# Recognizing the Amino-Terminal Edge of a Bacterial Plasmid Stabilization Protein

The target is a bacterial plasmid stabilization system protein, and the binder is a nanobody of 120 residues. Every structure and every binding effect described here was computed, not measured in a laboratory. Numbering runs sequentially along each chain and does not follow an antibody scheme.

Target sequence: MNIKLITTIEYNQTFSRAYKKLSLKEKILAEKREKIFRQNAFDPKLKTHKLKGKLKDYWLFSITYSHRILFKFTIKGKVLFYDIGDHDIYQ

Starting binder sequence: QVQLQESGGGLVQAGGSLRLSCAASGRTDSLKVMAWFRQTPGKEREFVAAINLETGNPLYADSVKGRLTISRGNAKNTVSLQMNVLKPDDTAVYYCAASRDYEIKEFDYWGQGTQVTVSS

A model of the two together, with the target as the first chain:
Amino acid sequence: MNIKLITTIEYNQTFSRAYKKLSLKEKILAEKREKIFRQNAFDPKLKTHKLKGKLKDYWLFSITYSHRILFKFTIKGKVLFYDIGDHDIYQ
Amino acid sequence: QVQLQESGGGLVQAGGSLRLSCAASGRTDSLKVMAWFRQTPGKEREFVAAINLETGNPLYADSVKGRLTISRGNAKNTVSLQMNVLKPDDTAVYYCAASRDYEIKEFDYWGQGTQVTVSS
């Protein structure tokens, strides 16, 4: 069993600007997936995984087939959301 | 060391309710998460619910969502499991567990368990 509980989510400016550009449908899906993330960041529906290479220490979870949230776990169970967009945003 | 003590188990008729409690004692300042598991003979221990001790935010197994409620108790490092509309399938030994970390593959501490029996 893989459980990852969190305490708080913080949002940087890049995430906030990218979120603002999403369609209404995409925003609804993002909010639904963030709710799941707050319950268990490792919920299988999210396909949460750690990146390798130049973005090692960063993580992704899925909102749709194409859209992901880029984030880090920080201290004391805190999480910082860096960006949101299609899956090609971090190549 | 941390010791976990469950209470509140017993015999109840189907459709009834029970409230389980678990208290942690010892070096409890490092605990981040407490949880309930259950086990029937011959089966693997099944996750029931967990709670973030700092935020009170719960996590439930799909099989119990809507009927069982985990909450922080009145005393520090105490959690409870409110069990409503009980079914014979809920018959099990219920174990309290605790973790020092928010990321959990295995819980660090376990109680001895309390029997819950739901009769037809």

The modelled site centers on the target's first seven residues, Met1 to Thr7. Around them lie helix residues Arg38, Gln39 and Lys45 and loop residues Asn40, Phe42, Lys76 and Gly77. It offers greasy side chains, exposed backbone and several positive charges.

In the starting model, the binder's CDR3 ran beside this segment. The backbones of Tyr102 and Ile104 hydrogen-bonded with those of the target's Leu5 and Ile3, and Glu103 formed a salt bridge with the target's Lys4. From CDR2, Leu59 packed against the target's Ile3, Leu5, Gln39 and Asn40, while Asn52 used its side chain to hydrogen-bond to the backbone of Ile6.

## 1. Arg100 to Gly

This substitution, in the binder's CDR3, replaced a long, positively charged side chain with none at all. The variant was predicted to bind better and became the running best, so Gly100 was carried forward. Neither residue had a steady contact with the target, so the contacts do not explain the gain.

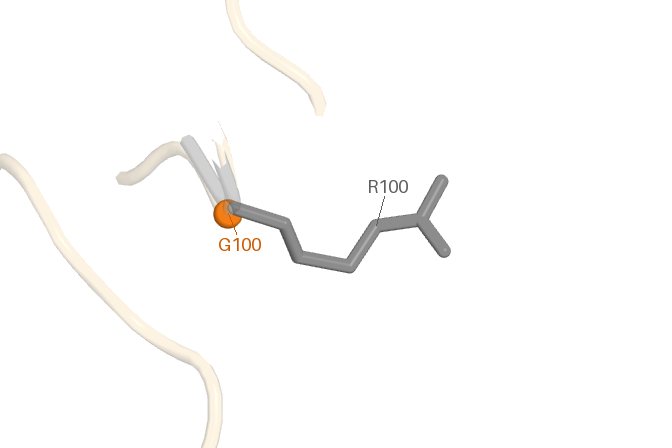
Arg100 to Gly, with the old side chain in gray and the new residue in orange; target residues would be blue, but none is close enough to be drawn. Each close-up shows one of several predicted models, with close polar atoms joined by dashes; the description keeps to bonds found in a majority of the models.

## 2. Leu59 to His and Tyr102 to Gln

One substitution fell in CDR2 and the other in CDR3. Together they were predicted to be strongly deleterious, and the running best stood. His59 still packed on the target's Ile3 and Asn40 and gained a hydrogen bond to Asn40, but it lost Gln39. Gln102 kept the backbone pairing with Leu5 and added a side-chain bond to that residue's backbone, yet contact with Thr7, Lys76 and Gly77 disappeared. The new polar bonds probably did not repay the lost packing, though the pair cannot be separated.

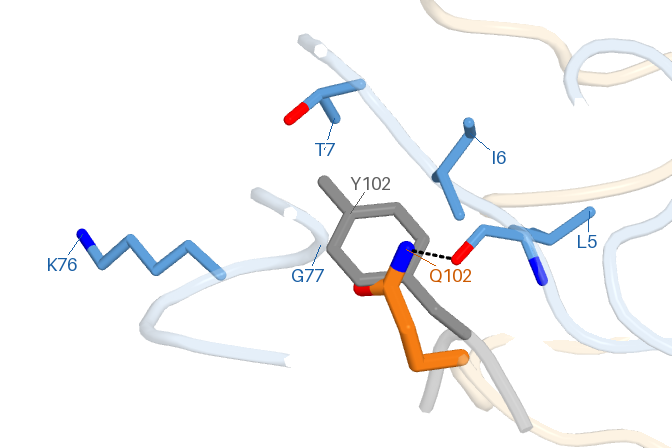
Tyr102 to Gln, shown with target residues Leu5, Ile6, Thr7, Lys76 and Gly77.

## 3. Ile104 to Phe and Phe107 to Leu

These two CDR3 substitutions exchanged a branched side chain for an aromatic ring at 104 and did the reverse at 107. The result was a much poorer predicted binder, and neither change was kept. Before, the backbone of Ile104 paired with that of the target's Ile3, and Phe107 packed on Met1 and Ile3. Afterward, the model gave no reliable placement for the binder. The altered sizes may have upset the fit here, but which substitution mattered more is unknown.

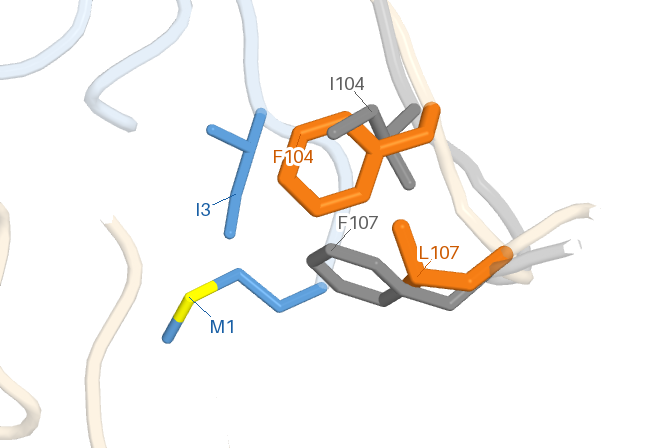
Ile104 to Phe and Phe107 to Leu, shown with target residues Met1 and Ile3.

## 4. Asn52 to Phe and Glu54 to Tyr

Here two polar CDR2 residues gave way to large aromatic ones. The modelled interaction became far weaker, and the running best was retained. Asn52 had used its side chain to hydrogen-bond to the backbone of the target's Ile6, whereas Glu54 had only grazed Thr7. No dependable complex was modelled for the variant. Phenylalanine cannot supply the bond that asparagine made, which may be part of the reason; the share due to Tyr54 is unresolved.

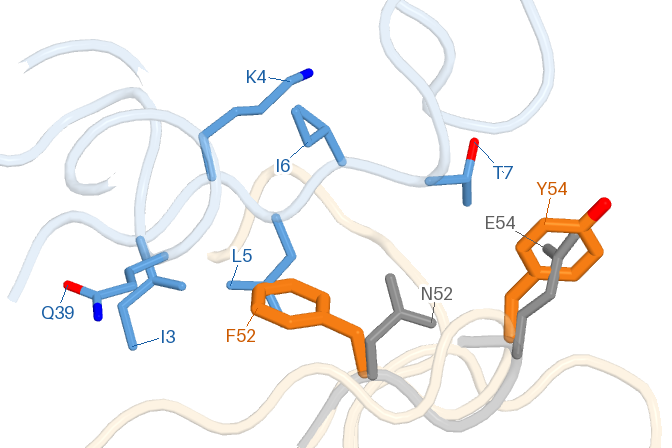
Asn52 to Phe and Glu54 to Tyr, with the variant laid onto the earlier design's pose and target residues Ile3 to Thr7 and Gln39 drawn.

## 5. Pro58 to Leu and Glu103 to Gln

The first substitution lay in CDR2, the second in CDR3. A predicted gain followed, and both Leu58 and Gln103 entered the running best. Position 58 made only marginal contact with the target's Gln39 before and after. At 103, the salt bridge with Lys4 was given up, but packing on Lys4 and Phe42 remained and a hydrogen bond to Asn2 appeared. That neutral, polar side chain may suit the mixed surface better than a charged one, although this variant alone does not isolate its effect.

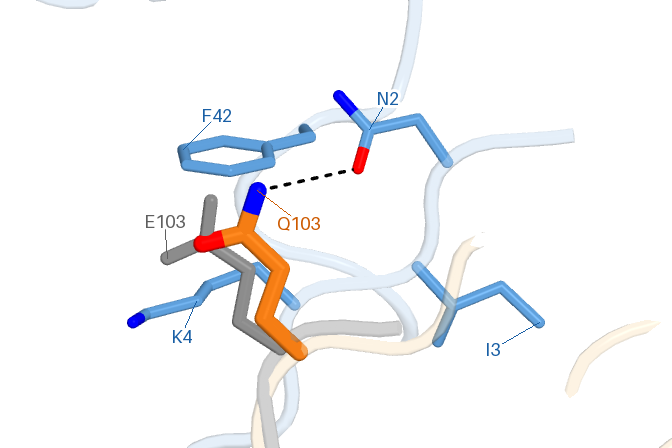
Glu103 to Gln, shown with target residues Asn2, Ile3, Lys4 and Phe42.

## 6. Thr55 to Asp and Tyr102 to Asp

Both substitutions, one in CDR2 and one in CDR3, introduced a negative charge. Predicted binding was far worse, so the running best did not change. Thr55 had packed on the target's Thr7; Tyr102 had packed on Lys76 and Gly77 while its backbone paired with Leu5. The variant had no trustworthy modelled pose. Aspartate is small and charged, so it could not replace the tyrosine's broad packing, even with a lysine nearby. The two effects remain entangled.

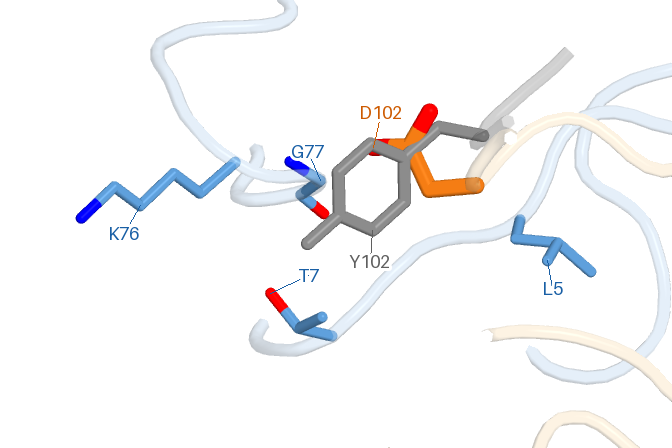
Tyr102 to Asp, with the variant laid onto the earlier design's pose and target residues Leu5, Thr7, Lys76 and Gly77 drawn.

## 7. Asn57 to Ile

This single CDR2 substitution traded a polar side chain for a greasy, branched one. The variant was a better predicted binder, and Ile57 was carried forward. Asn57 had packed on the target's Arg38 and hydrogen-bonded to its backbone. Ile57 gave up that bond but packed on both Arg38 and Gln39. The wider nonpolar contact plausibly outweighed the lost hydrogen bond.

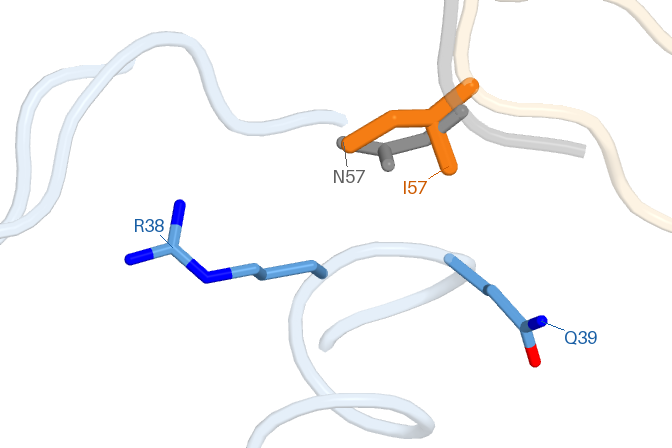
Asn57 to Ile, shown with target residues Arg38 and Gln39.

## 8. Tyr102 to Leu

In this variant a CDR3 tyrosine became leucine, which is greasy but has neither ring nor hydroxyl. Predicted binding fell sharply, and Tyr102 stayed. In the running best, its side chain hydrogen-bonded to the backbone of the target's Lys76 and packed on Lys76 and Gly77. Leu102 preserved the backbone pairing with Leu5 and packed on that residue, but lost the other contacts. Nearby, Gln103 exchanged its bond to Asn2 for one to Lys4. Greasiness alone was apparently no substitute for tyrosine.

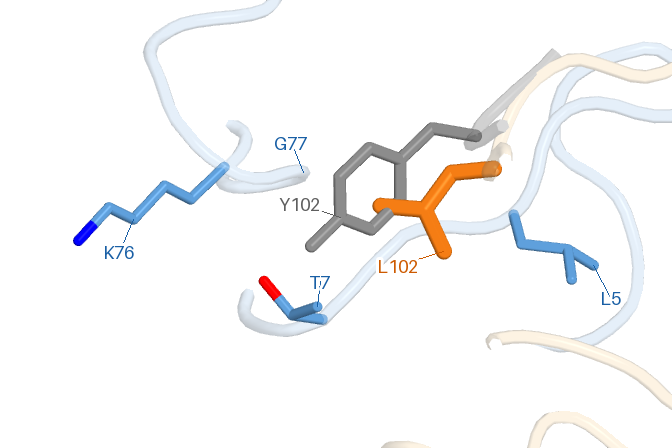
Tyr102 to Leu, shown with target residues Leu5, Thr7, Lys76 and Gly77.

## 9. Leu58 to Pro

This substitution restored the starting residue at CDR2 position 58. It was predicted to be essentially neutral, and the running best kept Leu58. Either residue only skimmed the target's Gln39, which fits the small effect. The result also suggests that Gln103 supplied most of the gain in variant 5, with the caution that position 57 had changed in the meantime.

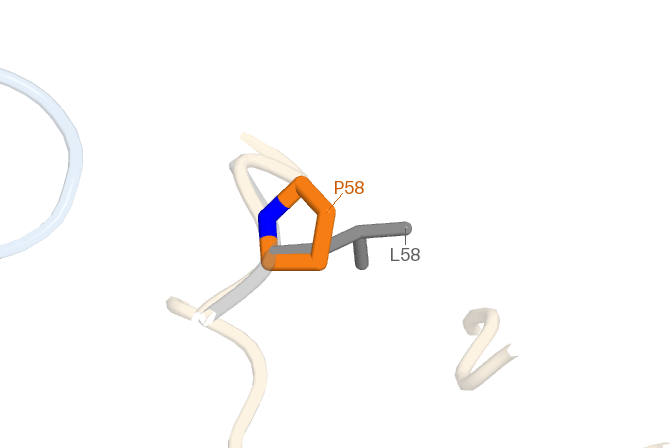
Leu58 to Pro; no target residue is close enough to be drawn.

## 10. Leu59 to Phe

A CDR2 leucine was replaced by a larger, aromatic residue. The substitution was predicted to be severely deleterious and was not adopted. Leu59 had packed on the target's Ile3 and Asn40; with Phe59, the model no longer placed the binder with confidence. Both side chains are nonpolar, so the bulk or shape of the ring is the likelier problem.

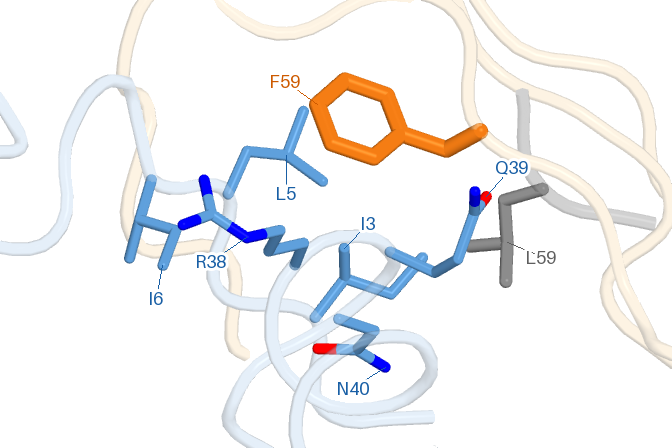
Leu59 to Phe, shown with target residues Ile3, Leu5, Ile6, Arg38, Gln39 and Asn40.

## 11. Leu59 to Ile and Tyr102 to Phe

Both were conservative substitutions: one moved a branch in a CDR2 side chain, and the other removed a hydroxyl in CDR3. Even so, the modelled interaction was far weaker, and the running best survived. Ile59 packed on the target's Gln39 instead of Ile3 and Asn40. Phe102 still packed on Lys76 and Gly77, but both of tyrosine's hydrogen bonds were gone, and the whole binder shifted. Without a hydroxyl, Phe102 could not restore the side-chain bond to Lys76, though Ile59 may share responsibility.

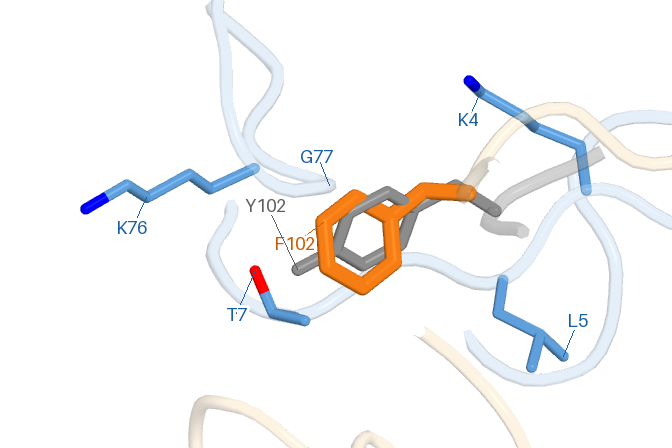
Tyr102 to Phe, shown with target residues Lys4, Leu5, Thr7, Lys76 and Gly77.

## 12. Thr55 to Ser and Leu58 to Glu

Within CDR2, one substitution trimmed a methyl group and the other added a negative charge. This was a far poorer predicted binder, so neither was retained. Thr55 had packed on the target's Thr7, while Leu58 had made only slight contact with Gln39. The variant's pose could not be modelled reliably. Serine offers less surface for packing, but the contacts do not show whether that or the new charge did the harm.

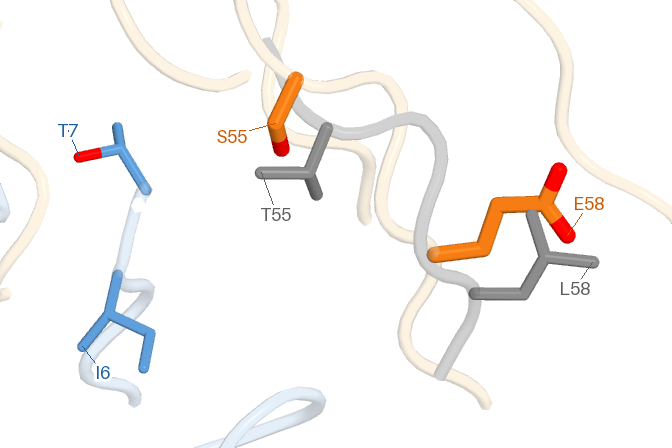
Thr55 to Ser and Leu58 to Glu, shown with target residues Ile6 and Thr7.

## 13. Gln103 to Tyr

This CDR3 substitution introduced a larger, aromatic side chain that is still uncharged and polar. Predicted binding was about the same, and Gln103 was kept. Tyr103 maintained the hydrogen bond to the target's Asn2 and the packing on Lys4 and Phe42, adding contact with Asn2. The preserved contacts offer a simple reason for the near-equal result.

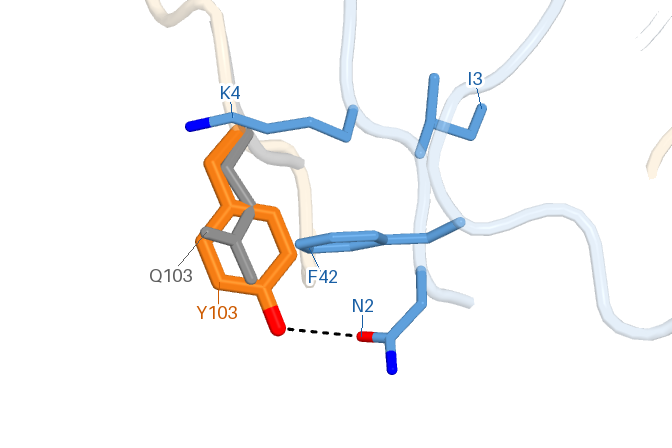
Gln103 to Tyr, shown with target residues Asn2, Ile3, Lys4 and Phe42.

## 14. Tyr102 to His

Histidine retained an aromatic ring at this CDR3 position, but a smaller one without a hydroxyl. The variant was predicted to bind much worse, leaving Tyr102 in place. Tyrosine's contacts with the target's Leu5, Lys76 and Gly77 had no dependable counterpart in the new model. An aromatic ring by itself was evidently not enough; tyrosine's size and hydroxyl may both count.

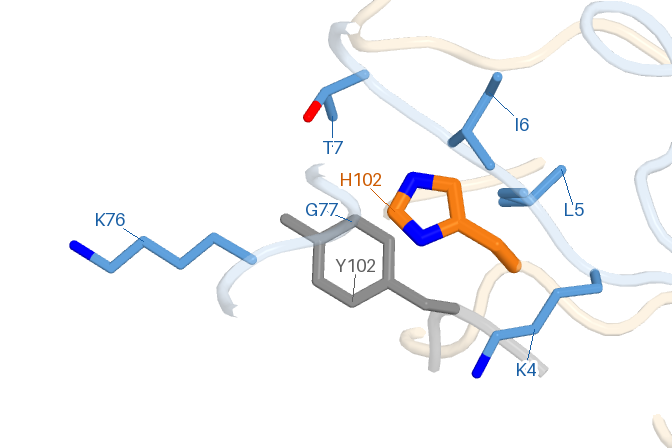
Tyr102 to His, with the variant laid onto the earlier design's pose and target residues Lys4 to Thr7, Lys76 and Gly77 drawn.

## 15. Asn52 to Val and Ile57 to Asn

These CDR2 substitutions made position 52 greasy and returned position 57 to its starting asparagine. The outcome was a predicted loss, and the running best was unchanged. Val52 packed on the target's Leu5 but lost the side-chain bond to Ile6's backbone. Asn57 now bonded to the backbone of Ile6 and Thr7, but abandoned Arg38 and Gln39. Elsewhere, Gln103 lost its bond to Asn2. Moving the polar group from 52 to 57 seems not to have compensated, but the two contributions cannot be divided.

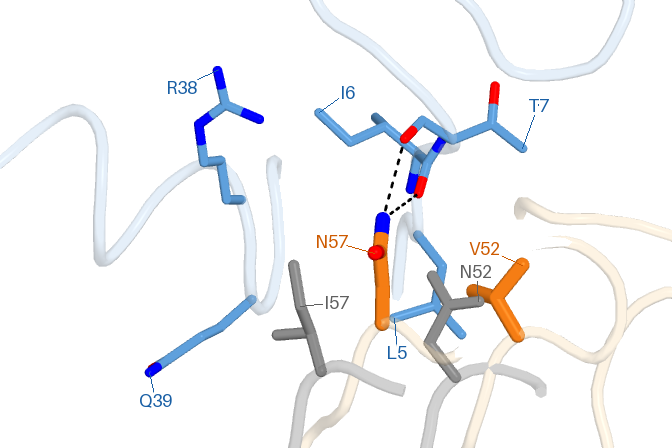
Asn52 to Val and Ile57 to Asn, shown with target residues Leu5, Ile6, Thr7, Arg38 and Gln39.

## 16. Ile104 to Leu

This CDR3 substitution kept the side chain's size and greasy character and changed only its branching. It was nevertheless predicted to be strongly deleterious, and Ile104 remained. That residue had packed on the target's Ile3 and Leu5 while its backbone paired with Ile3. No firm pose emerged with Leu104. Since size and polarity were matched, side-chain shape is the most reasonable suspect.

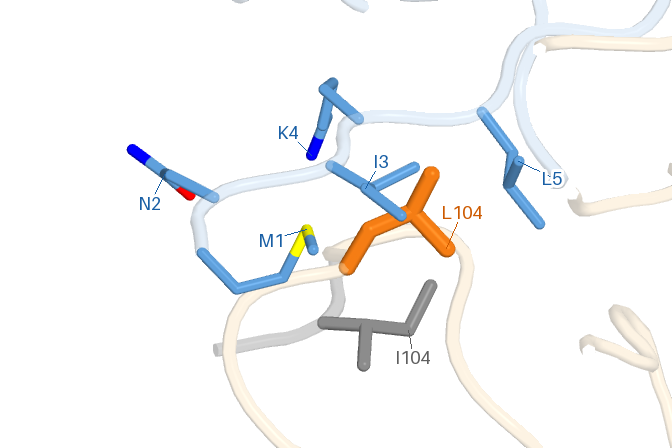
Ile104 to Leu, with the variant laid onto the earlier design's pose and target residues Met1 to Leu5 drawn.

## 17. Leu59 to Ile and Ile57 to Val

Two greasy CDR2 residues were exchanged for close relatives. The predicted loss was large, and both originals stayed in the running best. Val57, one carbon smaller, packed on the target's Gln39 but no longer on Arg38. Ile59 turned from Ile3 and Asn40 to Leu5 and Gln39. Small differences in shape may matter in this patch, but the joint test cannot say which one counted.

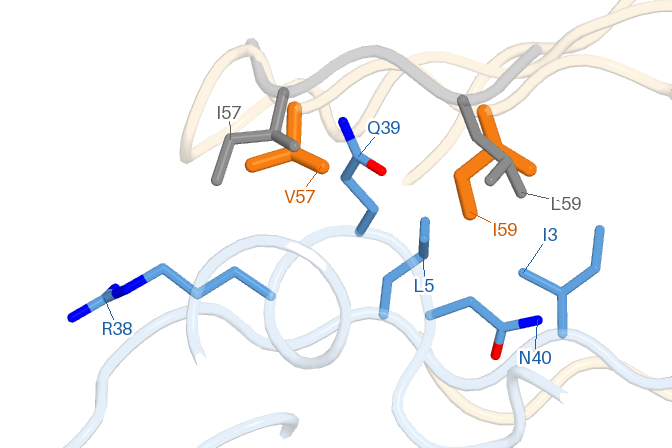
Leu59 to Ile and Ile57 to Val, shown with target residues Ile3, Leu5, Arg38, Gln39 and Asn40.

## 18. Asp101 to His

The substitution removed a negative charge from CDR3, next to Tyr102. The modelled interaction became far weaker, and Asp101 was retained. Asp101 had only brushed the target's Leu5, and no reliable pose was found for His101. So slight a contact does not explain so large an effect.

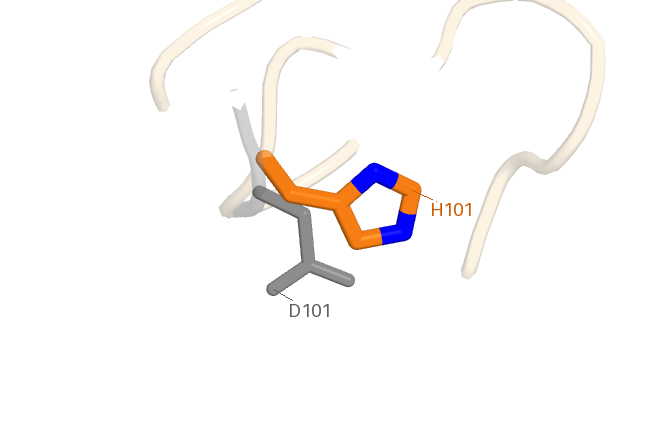
Asp101 to His, with the variant laid onto the earlier design's pose; no target residue is close enough to be drawn.

## The best design

The overall best was the variant from trial 7, carrying Gly100, Leu58, Gln103 and Ile57. It was predicted to bind far better than the starting design, with a confidently modelled interface.

Final binder sequence: QVQLQESGGGLVQAGGSLRLSCAASGRTDSLKVMAWFRQTPGKEREFVAAINLETGILLYADSVKGRLTISRGNAKNTVSLQMNVLKPDDTAVYYCAASGDYQIKEFDYWGQGTQVTVSS

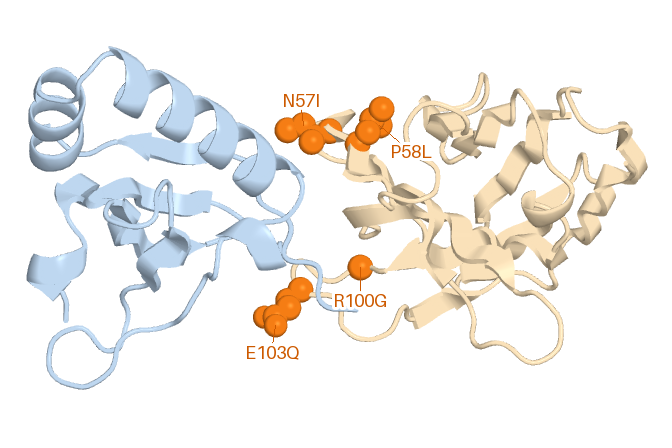
The whole final complex, with the target in pale blue, the binder in pale orange and the side chains that differ from the start as orange spheres.

## What this target wants from a binder

The predictions favor a CDR3 that pairs with the target's amino-terminal segment through the backbones of Tyr102 and Ile104. At 102, they favor tyrosine: leucine and histidine each failed alone, and glutamine, aspartate and phenylalanine failed in combinations. A side chain with both a full-sized ring and a hydroxyl appears to suit Lys76 and Gly77. At 104, isoleucine is favored over leucine, and probably over phenylalanine, which was tested only alongside a change at 107.

Position 103 is more forgiving. An uncharged side chain that can hydrogen-bond to Asn2 and pack on Lys4 and Phe42 seems suitable, whether glutamine or tyrosine.

In CDR2, leucine at 59 is the safest choice. Phenylalanine failed alone, while histidine and isoleucine failed only in company. Isoleucine at 57 is favored over asparagine for its packing on Arg38 and Gln39; valine remains unresolved. Asparagine at 52 and threonine at 55 also look worth keeping, though every test of them included another change. Position 58 accepts leucine or proline, with glutamate doubtful.

Two lessons rest on outcomes that contacts cannot explain: glycine is favored over arginine at 100, and aspartate over histidine at 101. Overall, the predictions advise against trading well-packed side chains for extra polar bonds, adding bulk at 59, or assuming that a similar residue will fit equally well.